The starting design was a nanobody modelled against large ribosomal subunit protein eL31 from a Thermoproteota archaeon, sitting across two acidic loops and their adjoining strands.

Target sequence: MSVVAKIVREFVFRIGTTVRVKYPRKKRAARTAKLIKERVKRHMKLDEAVKVIMHPELNALIWSRGAENPPRTIKVRAEYDEEEGLVKILPAH

Starting nanobody: QVQLVESGGGLVQAGGSLRLSCAASGSTDSIPTMGWYRQAPGKERELVAAIFKAGINTYYADSVKGRFTISRDNAKNTVYLQMNSLKPEDTAVYYCAARLRGSREYYWGQGTQVTVSS

Predicted starting complex, target first:
């Protein structure tokens, strides 16, 4: 009877300038979400096969000021379940 | 201290099928990830398919989707790759790979040759 611990890491992403330089205003929030997923996988060195799930609370945070004005700096908590092959990304406090 | 033994490779005509198997032995308390990589001559090793212990999440490279199916038998610590509709481009050495709990490194088998003739 054992509980398999998830692998947890926290990140602070400063991506506001990148998003605003590279993408149309109306796509800023969507690209912010995409970049967070990509960077979590890269920083945690997760296999290509690992699926990334954005917690609804984090998605709500990214979209809270509309599509054109996502947060420029975002602190997240990534929880990786090795046996399911999933990483969940949540807002961090 | 984990050993991976592949089997099922060989020569097959285009359009044919092969089934690869890979059994893990040794210190195999938990193997969260098993999968198949392949390497053609002069090319880098590429991920073909992967499956996780929970059995819900699978991965396939775009070049094999719809033709290859990965599965695993957790009781036997064995992973399978059913390869259908084979093409000459699938010719490569296929390597079984396994990642143990908490490890960032894979254990690798010695590889099995798959050759698809036109």
């Amino acid at each position: 009877m054992s509980v398999v611990a998830k692998i947890v890491r926290e990140f602070v992403f400063r991506i506001g300038t990148t998003v605003r330089v590279k993408y149309p205003r109306k796509k800023r929030a969507a690209r912010t979400a995409k970049l967070i997923k990509e960077r979590v996988k890269r920083h945690m060195k997760l296999d290509e096969a690992v699926k990334v799930i954005m917690h609804p609370e984090l998605n709500a945070l990214i979209w809270s000021r509309g599509a054109e004005n996502p947060p420029r700096t975002i602190k997240v908590r990534a929880e990786y379940d090795e046996e399911e092959g999933l990483v969940k990304i949540l807002p961090a406090h | 201290q984990v050993q991976l033994v592949e089997s099922g490779g060989g020569l097959v005509q285009a359009g044919g099928s092969l089934r690869l198997s890979c059994a893990a032995s040794g210190s195999t308390d938990s193997i969260p990830t098993m999968g198949w990589y392949r390497q053609a001559p002069g090319k880098e090793r590429e991920l073909v398919a992967a499956i996780f212990k929970a059995g819900i999440n699978t991965y396939y490279a775009d070049s094999v989707k719809g033709r290859f199916t990965i599965s695993r038998d957790n009781a036997k610590n064995t992973v399978y790759l059913q390869m259908n509709s084979l093409k000459p481009e699938d010719t490569a050495v296929y390597y079984c790979a396994a990642r143990l709990r908490g490890s960032r490194e894979y254990y690798w088998g010695q590889g099995t040759q798959v050759t698809v003739s036109s």

Numbering is sequential along each chain, with no antibody scheme applied. The binder's CDR1 met the target's Glu82 and Glu83, CDR2 lay over Glu48 to Lys51 and Glu83 to Gly85, and CDR3 reached Val4, Lys45, Asp47, Glu82 and Glu83. All structures and binding changes here were computed, not measured. The best design at any point is called the incumbent, and mutations always belong to the binder.

Round 1 was Y59F+L100S+R104H. Tyr59 had hydrogen-bonded to the target's Glu48 and packed against it and Ala49, Leu100 had grazed Glu82, and Arg104 had rested against the like-charged Lys45. The predicted interface was about as good as the incumbent's, so the start stayed. Phe59 kept the packing without the hydrogen bond, Ser100 still grazed Glu82, and His104 touched Lys45 without the repulsion. A small loss and a small gain may have cancelled.

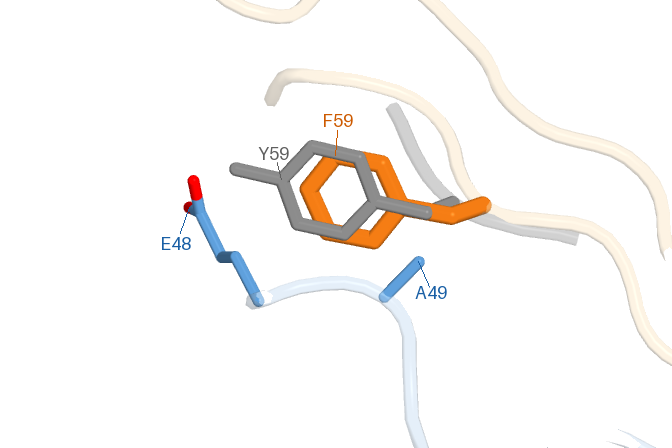
Y59F beside the target's Glu48 and Ala49, with the old side chain gray, the new one orange and target residues blue. Only one of the repeated predictions is pictured each time, with dashes for its possible hydrogen bonds; the description keeps to bonds found in a majority of the models.

Round 2 tried T58V, where the threonine had only brushed the target's Lys51. The computed verdict was neutral, and the mutation was dropped. Val58 made no steady contact, suggesting little was at stake.

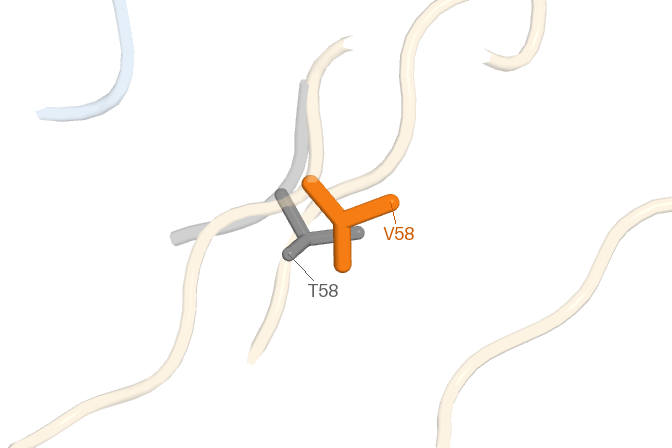
T58V, with no target residue close enough to draw.

Round 3 combined F52M+N57P. Phe52 had packed against the target's Ala49, Val50, Glu84 and Gly85, while Asn57 had hydrogen-bonded to Lys51 and the Gly85 backbone. This binder was expected to bind far less tightly, and the model could not place it reliably. Methionine lacks the flat ring and proline cannot donate hydrogen bonds, so either could have been responsible.

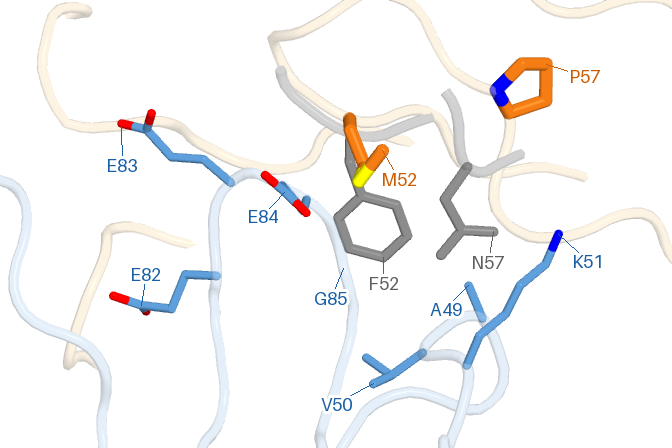
F52M+N57P laid onto the earlier pose, with the target's Ala49 to Lys51 and Glu82 to Gly85.

Round 4 was F52G+K53R+A54S. Next to Phe52 and its patch, Lys53 had formed a salt bridge with the target's Glu83, Ala54 had packed against Glu84, and both had made backbone hydrogen bonds to Glu83. The predicted interface was worse than the incumbent's. Arg53 kept the lysine's contacts, Ser54 hydrogen-bonded to Glu84, and framework Leu47 reached Ala49. But Gly52 hardly met the target and Asn57 lost its bond to Gly85, making the missing ring the likeliest cause.

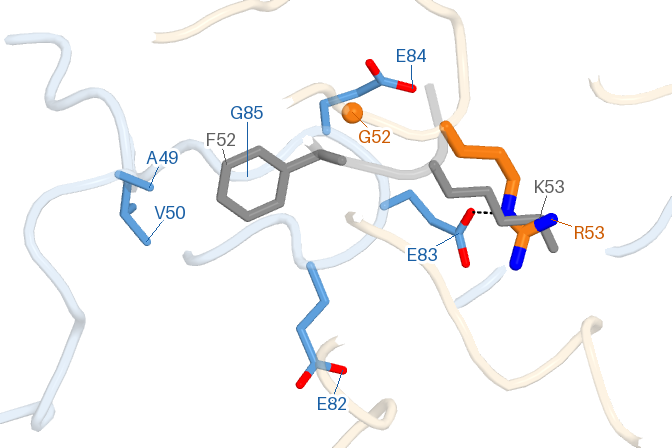
F52G and K53R near the target's Ala49, Val50 and Glu82 to Gly85.

Round 5 introduced N57D+G102T+S103T. Asn57 had bonded to the target's Lys51 and Gly85, the Gly102 backbone had bonded to Glu82, and Ser103 had skimmed Glu82. The set was predicted to be strongly destabilizing for binding, with no dependable pose. Aspartate may have been unwelcome on so acidic a surface, or threonine may have strained a turn suited to glycine.

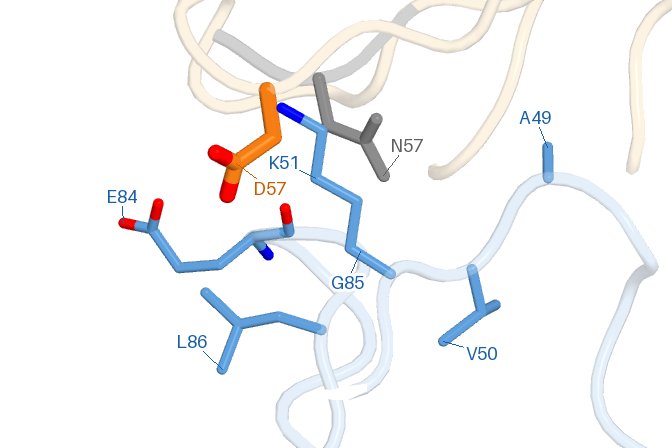
N57D among the target's Ala49 to Lys51 and Glu84 to Leu86.

Round 6 tested P32H, at a proline that had rested against the target's Glu82 and Glu83. Binding was expected to be much weaker, and no convincing complex emerged. The histidine ring was plausibly too bulky for the space.

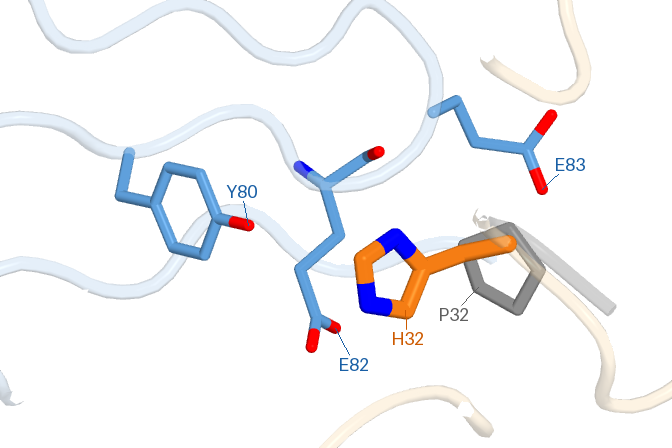
P32H near the target's Tyr80, Glu82 and Glu83.

Round 7 was F52Y, adding a hydroxyl to the ring that lay against the target's Ala49, Val50, Glu84 and Gly85. The modelled interface fell far below the incumbent's, and the pose became uncertain. The site probably had no room for the hydroxyl, or no partner to repay burying it.

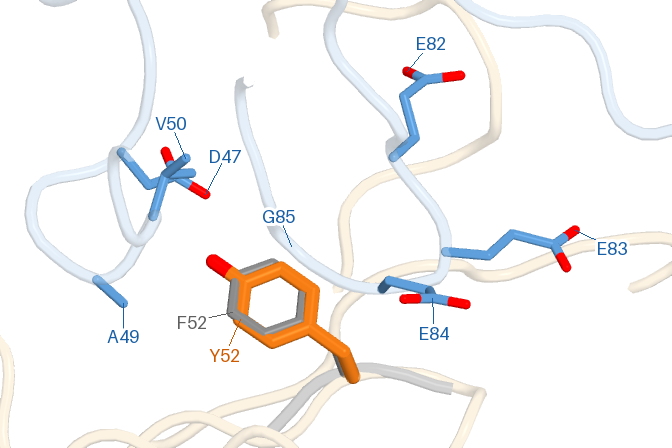
F52Y with the target's Asp47, Ala49, Val50 and Glu82 to Gly85.

Round 8 tried I56R, where the isoleucine had made no lasting target contact. The prediction was stabilizing for binding, and this became the incumbent. Arg56 formed a salt bridge with the target's Glu84. The gain likely came from giving an idle position a long, positive side chain within reach of a carboxylate.

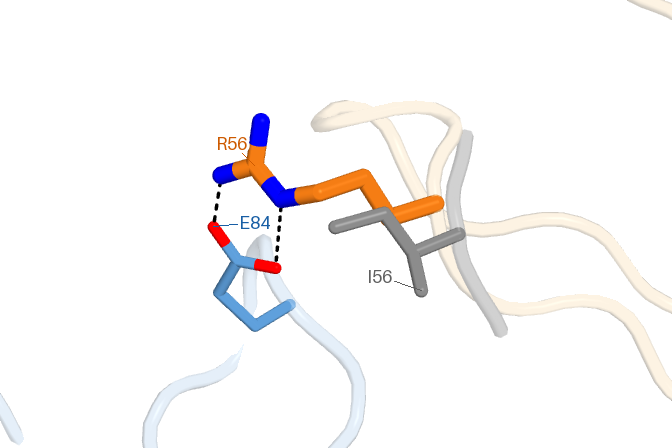
I56R beside the target's Glu84.

Round 9 made F52G alone on that background, removing the ring from the target's Ala49, Val50, Glu84 and Gly85. The binder was expected to hold far less tightly and had no reliable placement. This supported the reading that the missing ring had hurt in round 4.

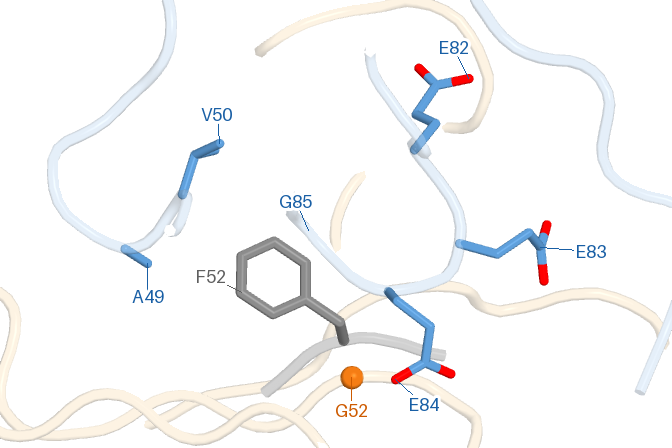
F52G facing the target's Ala49, Val50 and Glu82 to Gly85.

Round 10 paired P32T+S103Y. Pro32 had packed against the target's Glu82 and Glu83, and Ser103 had only grazed Glu82. The predicted interface roughly matched the incumbent's, and neither mutation was kept. Thr32 retained the Glu82 contact, Tyr103 stayed marginal, and the binder's Arg101 left Val4. A compact residue apparently fitted at 32 where histidine had not.

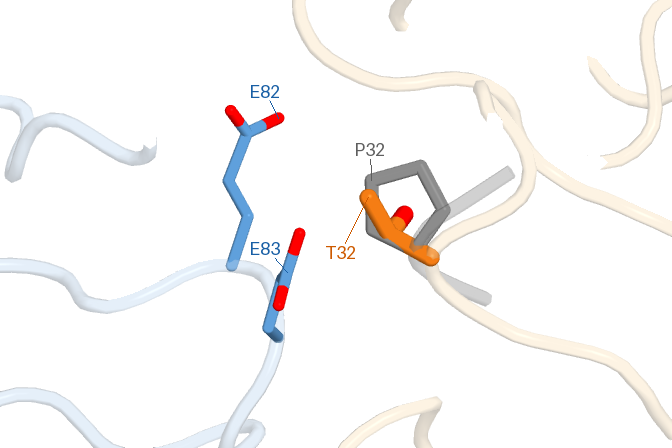
P32T beside the target's Glu82 and Glu83.

Round 11 was R99K, at an arginine salt-bridged to the target's Asp47. It was computed to be neutral, so arginine stayed. Lys99 kept the bridge, although the binder's Asn57 lost a hydrogen bond to the Glu84 backbone. Either positive side chain seemed adequate.

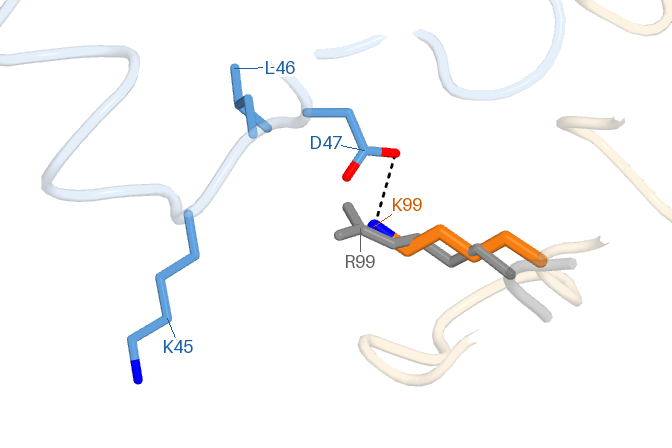
R99K near the target's Lys45, Leu46 and Asp47.

Round 12 brought Y59T+R99N+G102I. Tyr59 had covered the target's Glu48 and Ala49, Arg99 had paired with Asp47, and Gly102 had bonded to Glu82 through its backbone. Much weaker binding was predicted, without a trustworthy pose. A ring, a charge and a flexible glycine vanished together, so the blame could not be assigned.

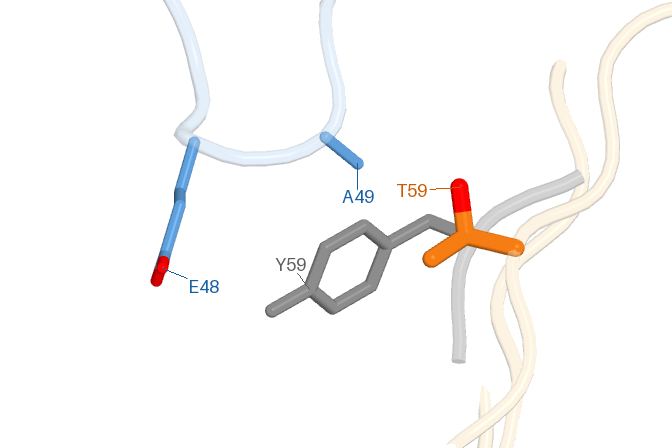
Y59T beside the target's Glu48 and Ala49.

Round 13 was K53N+R56Y+R99H, replacing residues salt-bridged to the target's Glu83, Glu84 and Asp47, respectively. The predicted interface was far poorer than the incumbent's, and the model found no settled arrangement. Stripping so much positive charge from a binder facing acidic loops probably explained it, though no single position was isolated.

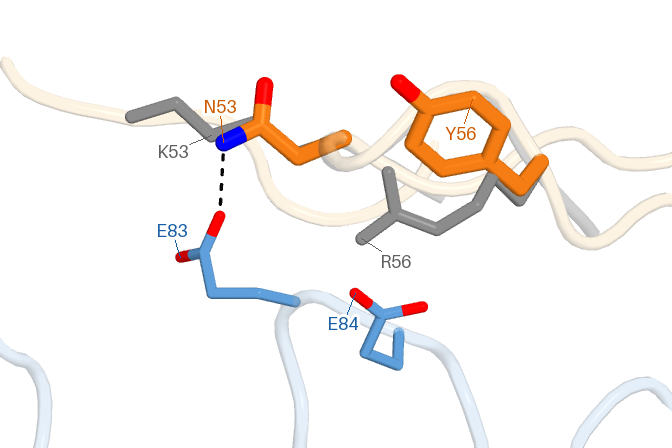
K53N and R56Y near the target's Glu83 and Glu84.

Round 14 combined T33L+K53I. Thr33 had lightly touched the target's Asp47 and Glu82, while Lys53 had held Glu83 through packing, a salt bridge and a backbone hydrogen bond. The computed verdict was stabilizing, and both mutations entered the incumbent. Leu33 packed against Asp47, as Arg99 now did too, and Ile53 kept only the packing on Glu83. The binder's Pro32 lost its contact with Glu83, and Tyr106 its packing on Asp47. A snugger fit may have outweighed the lost polar bonds, but neither mutation could be credited alone.

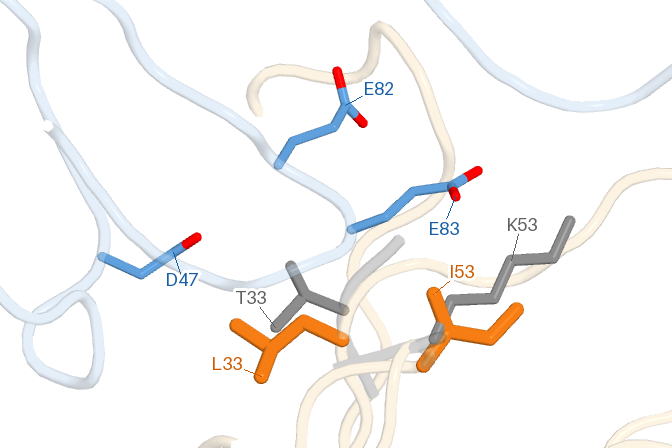
K53I and T33L with the target's Asp47, Glu82 and Glu83.

Round 15 tested S103Q, where the serine by now had no steady target contact. The binder was expected to bind about as tightly as the incumbent, which stayed. Gln103 found no partner either.

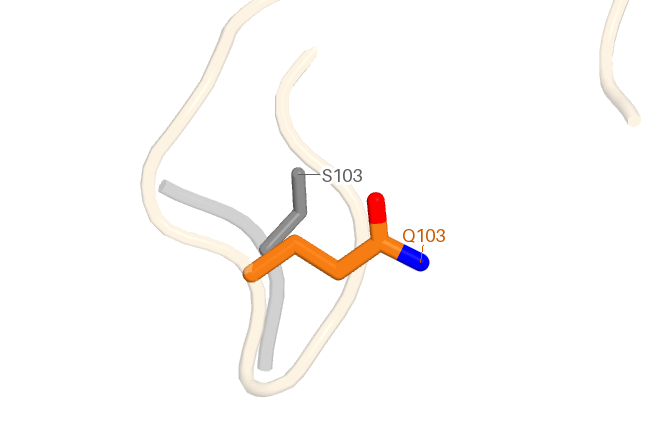
S103Q, with no target residue near enough to show.

Round 16 was P32V+A54S+S103Q. Pro32 had packed against the target's Glu82, Ala54 had packed against Glu84 and bonded to the Glu83 backbone, and Ser103 had been idle. The predicted interface was better, and all three mutations were carried forward. Ser54 kept the alanine's contacts and added a hydrogen bond to Glu84. Val32 still packed against Glu82, Gln103 just brushed it, and the binder's Arg101 lost its packing on Glu83. The new hydrogen bond was a plausible source of the gain, though valine may have contributed, and S103Q alone had been neutral.

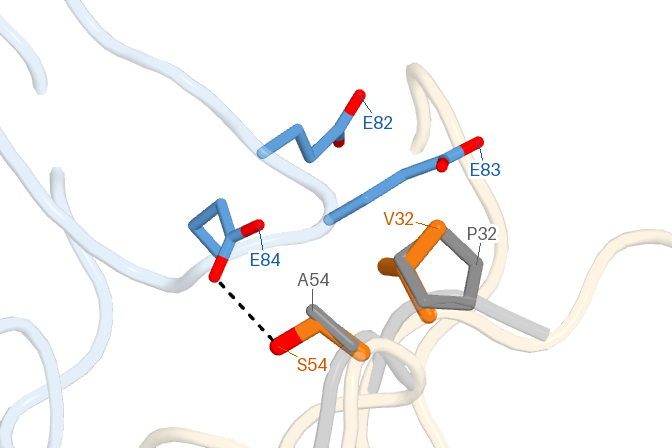
A54S and P32V beside the target's Glu82, Glu83 and Glu84.

Round 17 tried D29S, at an aspartate with no consistent target contact. It was predicted to be neutral and was not kept. Ser29 also stayed clear, so the charge removed was probably too distant to matter.

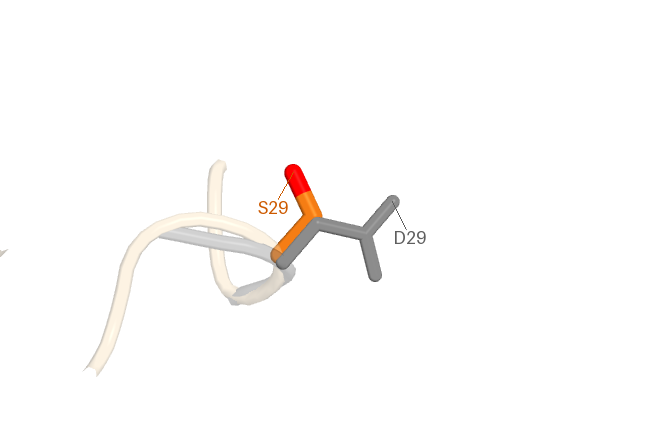
D29S, with no target residue within drawing distance.

The overall best was the round 16 design, carrying P32V+T33L+K53I+A54S+I56R+S103Q. Its predicted binding was far better than the start's, though confidence in the modelled interface was only moderate.

Final nanobody: QVQLVESGGGLVQAGGSLRLSCAASGSTDSIVLMGWYRQAPGKERELVAAIFISGRNTYYADSVKGRFTISRDNAKNTVYLQMNSLKPEDTAVYYCAARLRGQREYYWGQGTQVTVSS

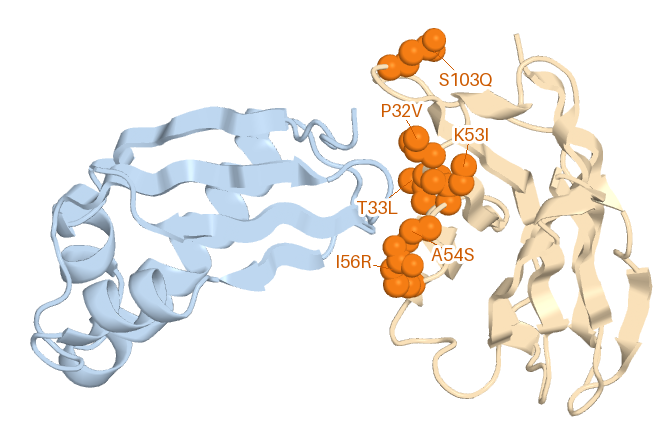
The whole final complex, with the target pale blue, the binder pale orange and the side chains that differ from the start as orange spheres.

For this target, the predictions favored a nonpolar anchor surrounded by partners for carboxylates. The anchor was the binder's Phe52, against the target's Ala49, Val50, Glu84 and Gly85, and every variant that replaced it fared worse. Positive side chains belonged at 56 for Glu84 and at 99 for Asp47, with Arg99 also reaching Glu82 and Tyr80 in the final model and Arg101 pairing with Glu83. Hydrogen bonds from the binder's Ser54, Asn57, Tyr106 and the Gly102 backbone completed that ring, while an aromatic at 59 covered Ala49. Charge was not needed everywhere, since Leu33 and Ile53 together were favored against Asp47 and Glu83. Position 32 suited compact residues, and the substitutions tried at 29, 58 and 103 seemed to matter little.

The predictions argued against shrinking or hydroxylating Phe52, putting histidine at 32, or removing several salt bridges at once. Replacing Asn57 or Gly102 also looked risky, although those mutations were only tested alongside others.